The binder covers a mostly helical face of a gammaproteobacterial cytochrome c, where exposed aromatic side chains lie among polar and charged ones. It is a nanobody of 112 residues, and both chains are numbered sequentially rather than by an antibody scheme.

Target sequence: MMSARTCLLMLVGFVLTVSQAAELEPELRVKQLMNGIITPATNTIWGAYQLETDAQWQELENAAYAVIGAANLLAIGGSAEGEAEAASTEQWQEFNAQMLAASRQVLAAVAARDEEALSDIGNNALYPPCEGCHQQFQNQ

Starting nanobody: EVQLVESGGGLVQAGGSLRLSCVASGIISKMPVLAWYRQPPGNERDWVATIFPRGSKYADSVKGRFTVSRDNAKNTLYLQMNSLEPEDTATYYCWDYAHDIWGQGTLVTVSS

This is the structural model for those sequences.
């Protein structure tokens, strides 16, 4: 008498619930993102001079936040023809990453209340990616 | 509306000097990033110099010869050009980053 104990293999189907974030679609043209957000914020950062009040430092902190948020949006390009395709290029992503990194340096300088570092960051870290992107992608 | 108007161009001998002016119709102190570009005949527009509230940057080809400056009271951006060479022959433009606005240009011709 062979007693076969049938081991019931419970196949627990592990359903990986992949949370799918909604695909972002560009709502703004690149020029609108530039004019409405990036240019005013970068103008505030470069305009930083003789900083005397907490309100002035807060304005710079908020400008850096604006550039960081806009860099995330700029990563998908814009709603105008060809702008999403331009954003898929390595050059576009590289300039955008440099702008993002410079904005983080701005936050560090603000936290330190270091106006000299802020001036150096604006001139040497923030300006180059702005210039490079405009020269390569702003053909009219 | 902001407008930029360049002036001070002309014919100059090699080794000579010129001072260009760019007068803004707006308040120049609200334009922290201002630049000079030039377009040599038959060529693309080249960057020359950029001025910030603190400090300036120059193209290698003009370092030590050109000086960018601003006078906020006169709403004017300047380019002092010394030791001019024939290769400096171009139409010179000023540019305001904040408004993405160009002047109409001023012609500099450097003869040998």
């Amino acid at each position: 008498m062979m007693s076969a104990r049938t081991c019931l293999l419970m196949l627990v189907g592990f359903v990986l619930t992949v949370s799918q974030a909604a695909e972002l679609e560009p709502e703004l043209r690149v020029k609108q993102l530039m004019n409405g957000i990036i240019t005013p914020a970068t103008n505030t950062i470069w305009g930083a001079y003789q900083l005397e009040t907490d309100a002035q430092w807060q304005e710079l902190e908020n400008a850096a936040y604006a550039v960081i948020g806009a860099a995330n949006l700029l990563a998908i390009g814009g709603s105008a023809e060809g702008e999403a395709e331009a954003a898929s290029t390595e050059q576009w992503q590289e300039f955008n990453a440099q702008m993002l990194a410079a904005s983080r340096q701005v936050l560090a300088a603000v936290a330190a209340r270091d106006e000299e570092a802020l001036s150096d960051i604006g001139n040497n870290a923030l300006y180059p990616p702005c210039e490079g992107c405009h020269q390569q992608f702003q053909n009219q | 509306e902001v407008q930029l108007v360049e002036s001070g161009g002309g014919l100059v001998q090699a080794g000579g000097s010129l001072r260009l002016s760019c007068v803004a119709s707006g308040i120049i102190s609200k334009m922290p990033v201002l630049a000079w570009y030039r377009q040599p005949p038959g060529n693309e527009r080249d960057w020359v110099a950029t001025i910030f509230p603190r400090g300036s940057k120059y193209a290698d080809s003009v370092k030590g010869r050109f000086t960018v400056s601003r006078d906020n009271a006169k709403n004017t951006l300047y380019l002092q050009m010394n030791s001019l060479e024939p290769e400096d022959t171009a139409t010179y433009y000023c540019w305001d980053y904040a408004h993405d606005i160009w002047g109409q240009g001023t012609l500099v011709t450097v003869s040998s």

All structures, and every gain, loss or lack of change described here, come from computation rather than measurement. Mutations always refer to the binder. Each mutant is made from and compared with the baseline, the best design up to that point.

The first mutant combines T50W and R54Y in CDR2. T50 packs against and hydrogen-bonds to target Y127, while R54 lies on target Y49, forms a salt bridge with E115 and makes a backbone hydrogen bond with N123. Predicted affinity falls sharply. No reliable pose emerges, possibly because tryptophan crowds target Y127 or tyrosine cannot replace the charge pair.

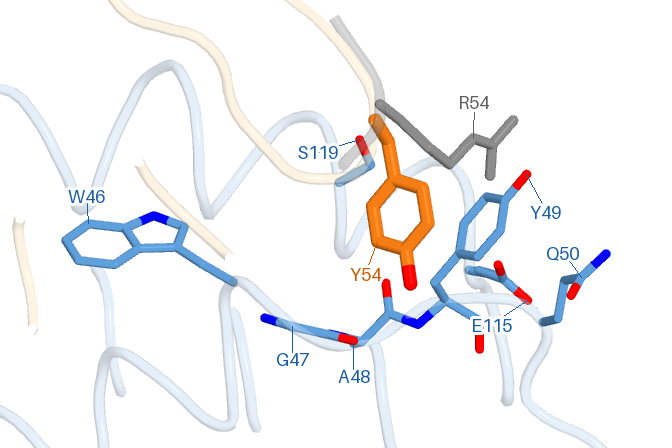
R54Y overlaid on the baseline pose near target Y49 and E115, with the old side chain gray, the new one orange and target residues blue. The close-ups each come from a single predicted structure, whose polar contacts are dashed; some don't hold up in repeat predictions, and the text doesn't count them.

R54F, G55W and D100N alter that same arginine, a glycine that grazes target N123, and a CDR3 aspartate hydrogen-bonded to target Q138. The combination is predicted to be strongly deleterious. Its placement is uncertain; the lost salt bridge and the bulk replacing a flexible glycine are both plausible causes.

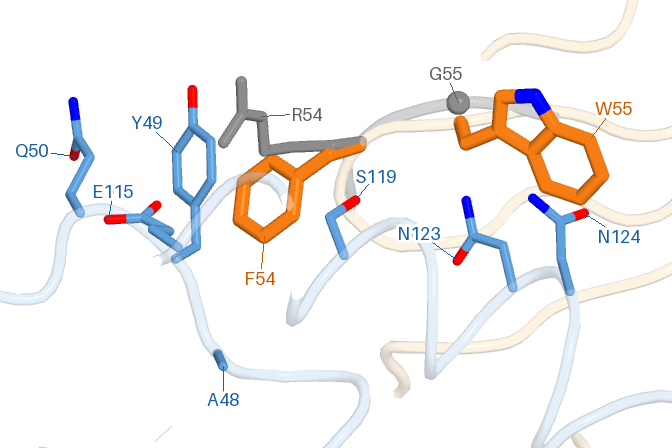
R54F and G55W overlaid on the baseline pose near target Y49, E115 and N123.

F52V, K57H and Y97D span two loops. F52 rests on target W46, N123 and Y127, and K57 hydrogen-bonds to target N124. Y97 covers target T39, T42 and W46, with a hydrogen bond to T42. The mutant underperforms badly in silico. It cannot be placed confidently, and removing two aromatic rings probably strips away much of the packing around target W46.

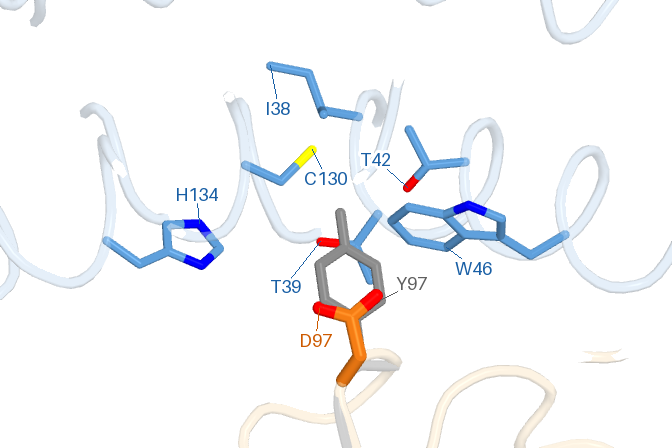
Y97D overlaid on the baseline pose near target T39, T42 and W46.

F52T replaces the phenylalanine against target W46 and Y127, and A98Q an alanine at the fringe of target T39 and N43. Predicted affinity drops steeply, leaving no dependable pose. Threonine may be too small and polar to span the target's two rings, although the glutamine could also contribute.

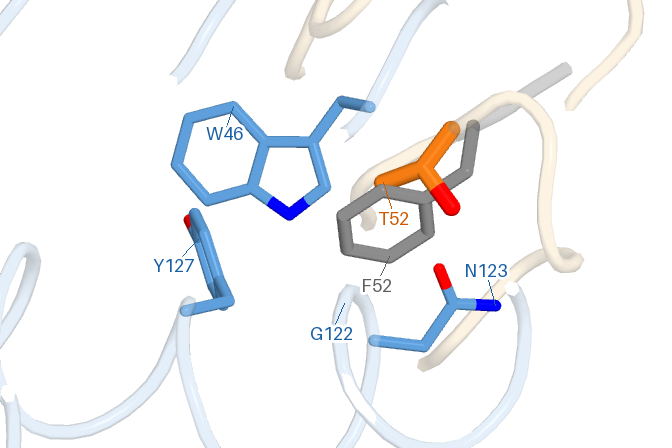
F52T overlaid on the baseline pose near target W46, N123 and Y127.

T50G, K57L and Y97F each change a hydrogen-bonding residue, with partners at target Y127, N124 and T42, respectively. Together they are predicted to be highly deleterious. The pose is unresolved. None of the new residues has a hydrogen-bonding side chain, but which loss matters is unclear.

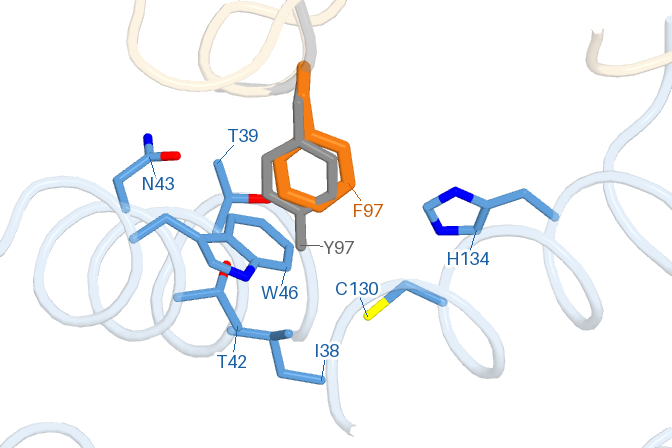
Y97F near target T39, T42 and W46.

P32S changes a CDR1 proline lying on target N43, W46 and G47, while R54P and G55A change the residues facing target E115 and N123. This mutant underperforms by a wide margin in silico. No trustworthy pose results; besides removing the salt bridge, proline followed by alanine may distort the CDR2 turn.

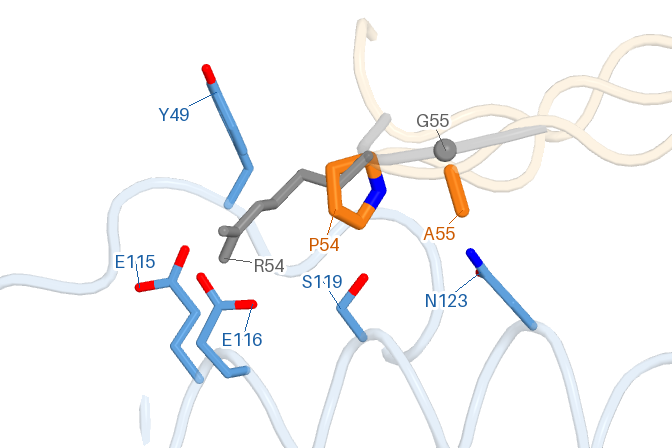
R54P and G55A overlaid on the baseline pose near target Y49, E115 and N123.

K57I and Y97W replace the lysine bonded to target N124 and the tyrosine over target T39, T42 and W46. Predicted affinity rises substantially, and both mutations enter the baseline. I57 packs on target Y127. W97 keeps the hydrogen bond to target T42 and reaches target M34, W46, Y127, C130 and H134, suggesting that the larger indole fills a largely nonpolar hollow while still supplying a donor.

Elsewhere, binder D100 gains a salt bridge to target K31, framework R45 a backbone hydrogen bond with target Q135, and framework W47 contact with target Y127. Binder P32 loses its packing on target W46. The two mutations' contributions cannot be separated.

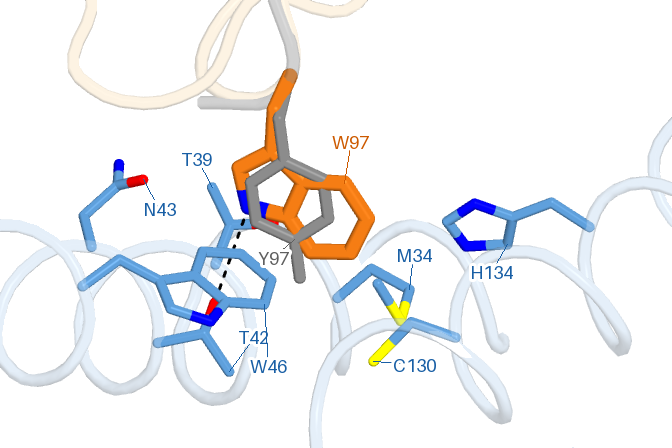
Y97W near target M34, T42, W46, C130 and H134.

T50F, W95H and D100S alter the threonine on target Y127, a tryptophan skirting target Y127 and H134, and the aspartate paired with target K31. The mutant underperforms severely in silico and has no credible pose. Loss of the threonine's hydrogen bond or the aspartate's charge could account for this.

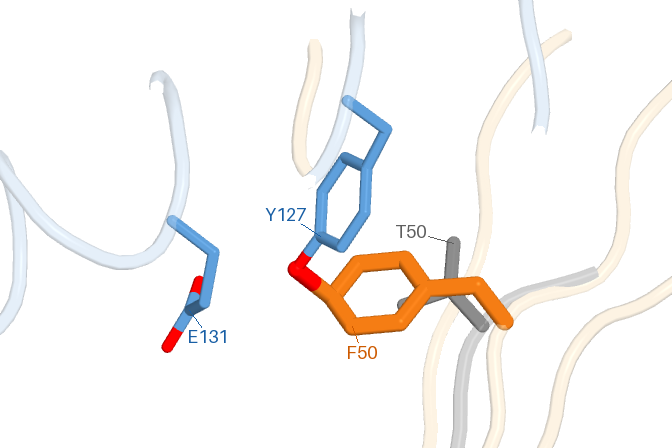
T50F near target Y127 and E131.

I57T changes the isoleucine on target Y127, while W95L and A98V change residues in marginal contact with target Y127 and H134, and with T39 and N43, respectively. The set is predicted to be neutral and is not retained. T57 only brushes the target and L95 makes no lasting contact, but V98 packs on target T39, N43 and W46. W97 trades its hydrogen bond with target T42 for one with Y127. Gains and losses may roughly cancel.

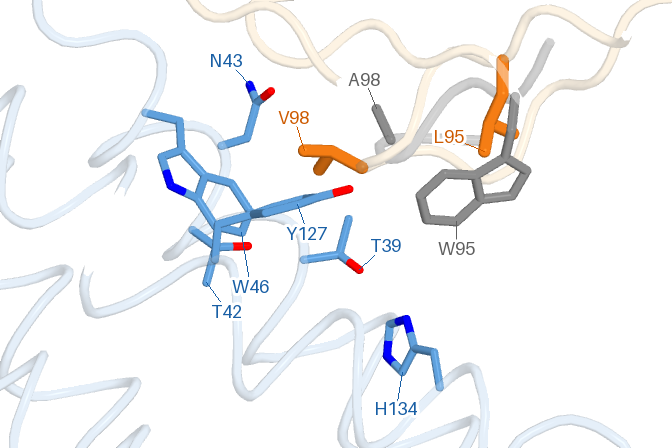
A98V and W95L near target T39, N43, W46 and H134.

V33T and I57E replace two aliphatic residues: V33 of CDR1 contacts target W46 and Y127, and I57 contacts Y127. Predicted affinity falls markedly. The binder adopts a different pose, in which T33 packs on target W46 and hydrogen-bonds to its backbone, while E57 has no stable partner. Both lose target Y127, whose ring probably prefers nonpolar neighbors at these positions.

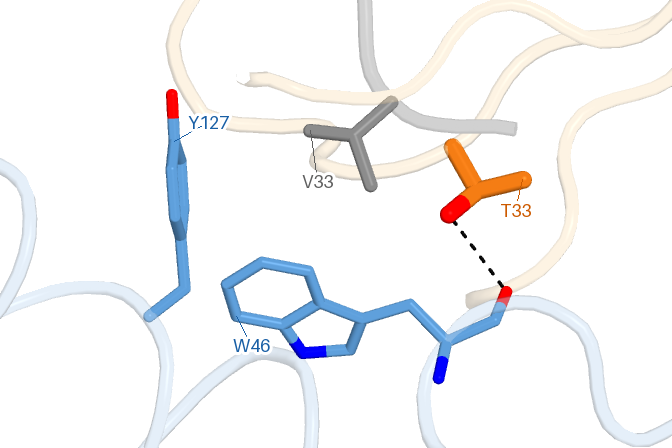
V33T near target W46 and Y127.

I57M, W97V and A98S change the isoleucine on target Y127, the tryptophan reaching from target M34 to H134, and the alanine beside target N43. The mutant is predicted to be strongly deleterious. Its pose is indeterminate, and the likeliest cause is that valine offers neither the indole's surface nor its hydrogen bond.

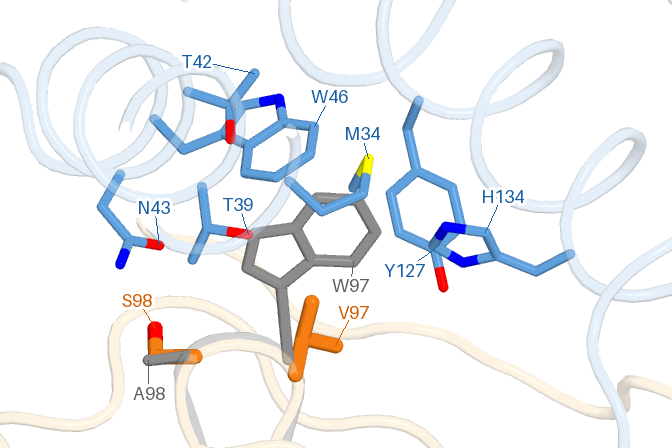
W97V and A98S overlaid on the baseline pose near target M34, T42, N43 and W46.

F52D and D100Y replace the ring against target W46 and Y127 and the charge paired with target K31. Predicted affinity declines sharply, with no convincing placement. A carboxylate probably fits poorly among aromatic rings, and tyrosine cannot maintain the salt bridge.

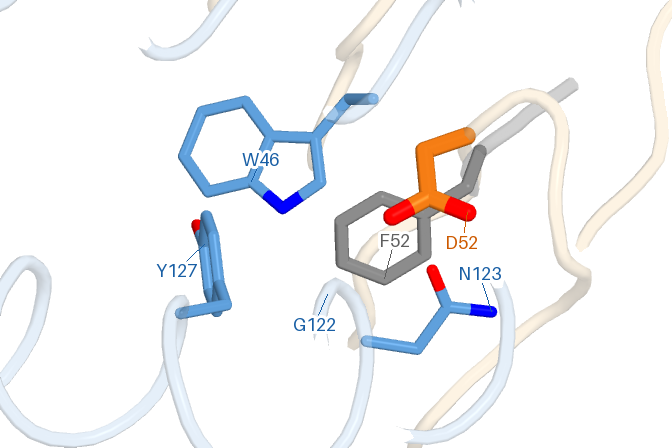
F52D overlaid on the baseline pose near target W46, N123 and Y127.

P32L and A98S alter two residues that only skim the target, the proline at N43 and G47 and the alanine at T39 and N43. This mutant outperforms the baseline in silico and replaces it. L32 packs on target N43 and S98 hydrogen-bonds to it, so the gain plausibly comes from engaging that amide with both loops.

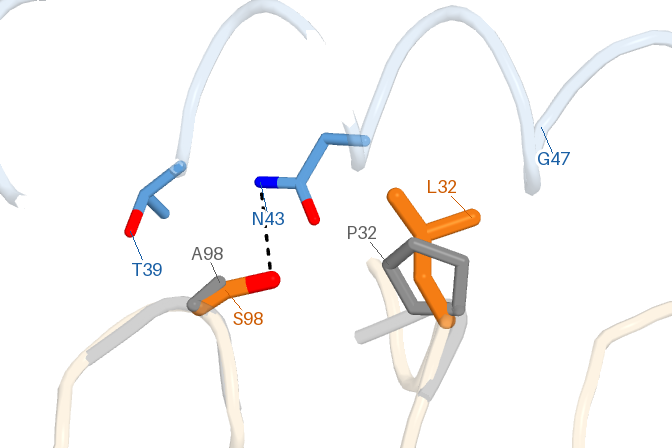
P32L and A98S near target T39, N43 and G47.

S29D, K30N and L34M change CDR1 residues that have no persistent target contact. They are predicted to be beneficial, and all three are carried forward. N30 grazes target N43, while binder D29 and M34 still lack steady contacts. The contacts do not explain the gain; loop shape or the more negative charge may play a part.

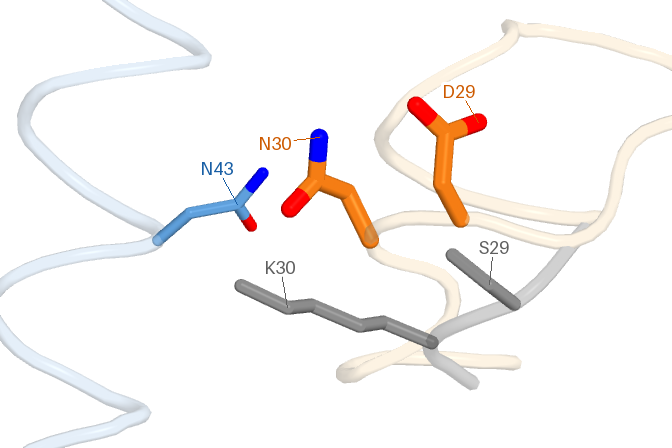
K30N and S29D near target N43, with the earlier binder overlaid on the new pose.

F52L and W97Y shrink the phenylalanine on target W46, N123 and Y127 and the tryptophan on target M34, T42, W46, C130 and H134. Predicted affinity falls. L52 keeps both aromatic partners but loses target N123. Y97 still hydrogen-bonds to target T42, but packs on T39, N43 and W46 rather than reaching M34, C130 and H134. The smaller side chains seem to preserve the interface while filling it less well.

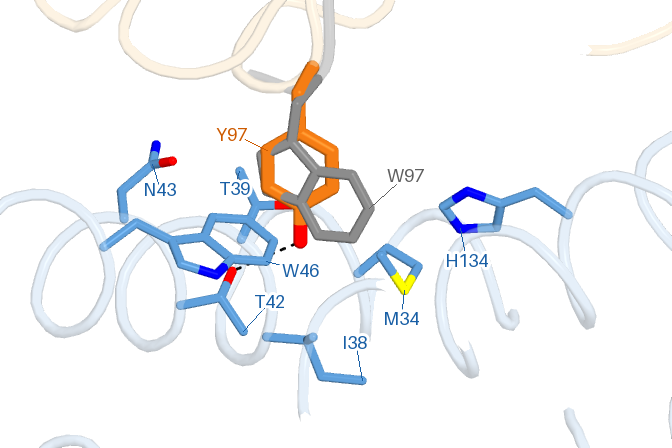
W97Y near target M34, T39, T42, W46 and H134.

L32P and S98A restore the starting residues in place of the leucine and serine that engage target N43. The reversion underperforms considerably in silico. P32 still packs on target N43, but A98 cannot form the hydrogen bond, and W97 loses its packing on target T42. This supports the pair's value without isolating either member.

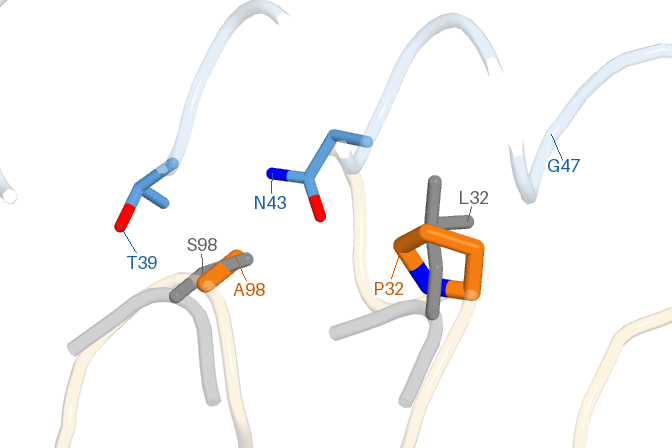
L32P and S98A near target T39, N43 and G47.

L32F and A35M enlarge the leucine on target N43 and an alanine at the edge of target Y127. The pair is predicted to be very deleterious. F32 adds contact with target G47 and M35 packs on target Y127, yet W97 loses its packing on target T42 and D100 its hydrogen bond to target Q138. The added bulk may nudge CDR3 out of position.

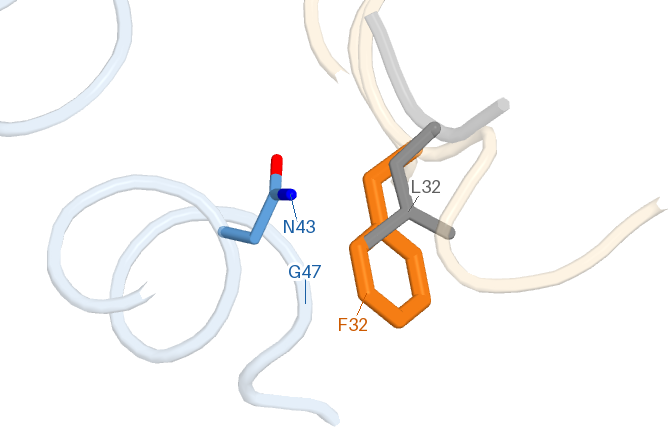
L32F near target N43 and G47.

N30P and P53I replace the asparagine grazing target N43 and the CDR2 proline on target W46. Predicted affinity decreases. P30 makes no steady contact, and I53 moves to target G47 and Y49. W97 gains packing on target Y127 but loses M34 and both interactions with T42, suggesting that relocating a proline shifts how the binder sits.

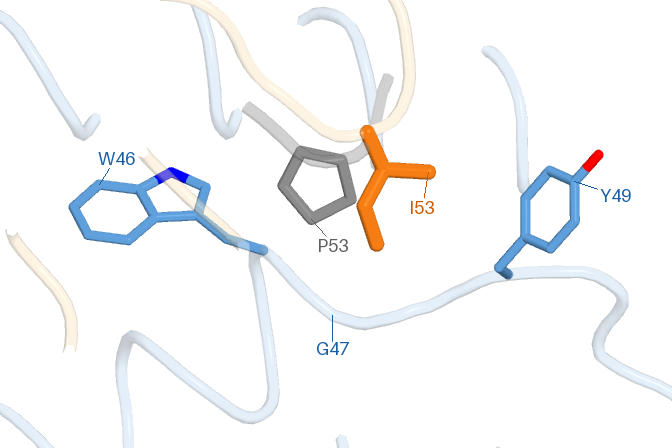
P53I near target W46, G47 and Y49.

The best design overall carries S29D, K30N, P32L, L34M, K57I, Y97W and A98S. It far outperforms the starting nanobody in silico, and its interface is modelled with confidence.

Final nanobody: EVQLVESGGGLVQAGGSLRLSCVASGIIDNMLVMAWYRQPPGNERDWVATIFPRGSIYADSVKGRFTVSRDNAKNTLYLQMNSLEPEDTATYYCWDWSHDIWGQGTLVTVSS

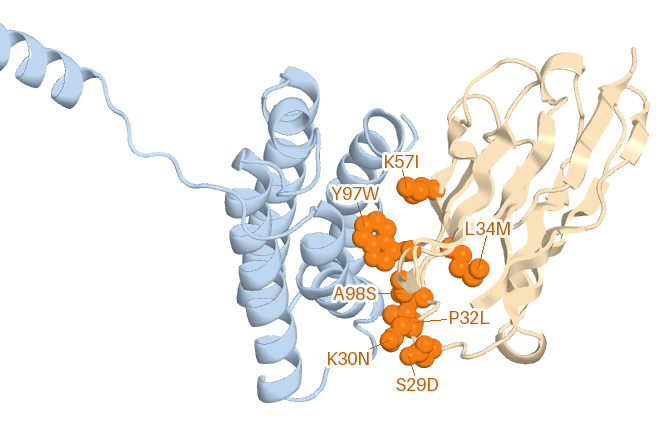
The final complex, with the target pale blue, the binder pale orange and the side chains that differ from the start as orange spheres.

The predictions favor a binder that covers target W46 and Y127 with nonpolar side chains: V33, F52, P53 and I57. At binder position 97 they favor tryptophan, which reaches target M34, C130 and H134 while hydrogen-bonding to T42. Leucine at 32 and a small hydroxyl side chain at 98 together suit target N43. Around this core, the favored design keeps T50 hydrogen-bonded to target Y127 and framework Y37 to target E131, with a positive R54 opposite target E115 and a negative D100 opposite target K31.

The changes to avoid appear to be smaller or charged residues at binder positions 52 and 97, polar replacements at 33 and 57 together, loss of either salt bridge, and extra bulk at 50 or at 32 and 35 together. Because every mutant carries several mutations, these predicted preferences are firmer for combinations than for any single position.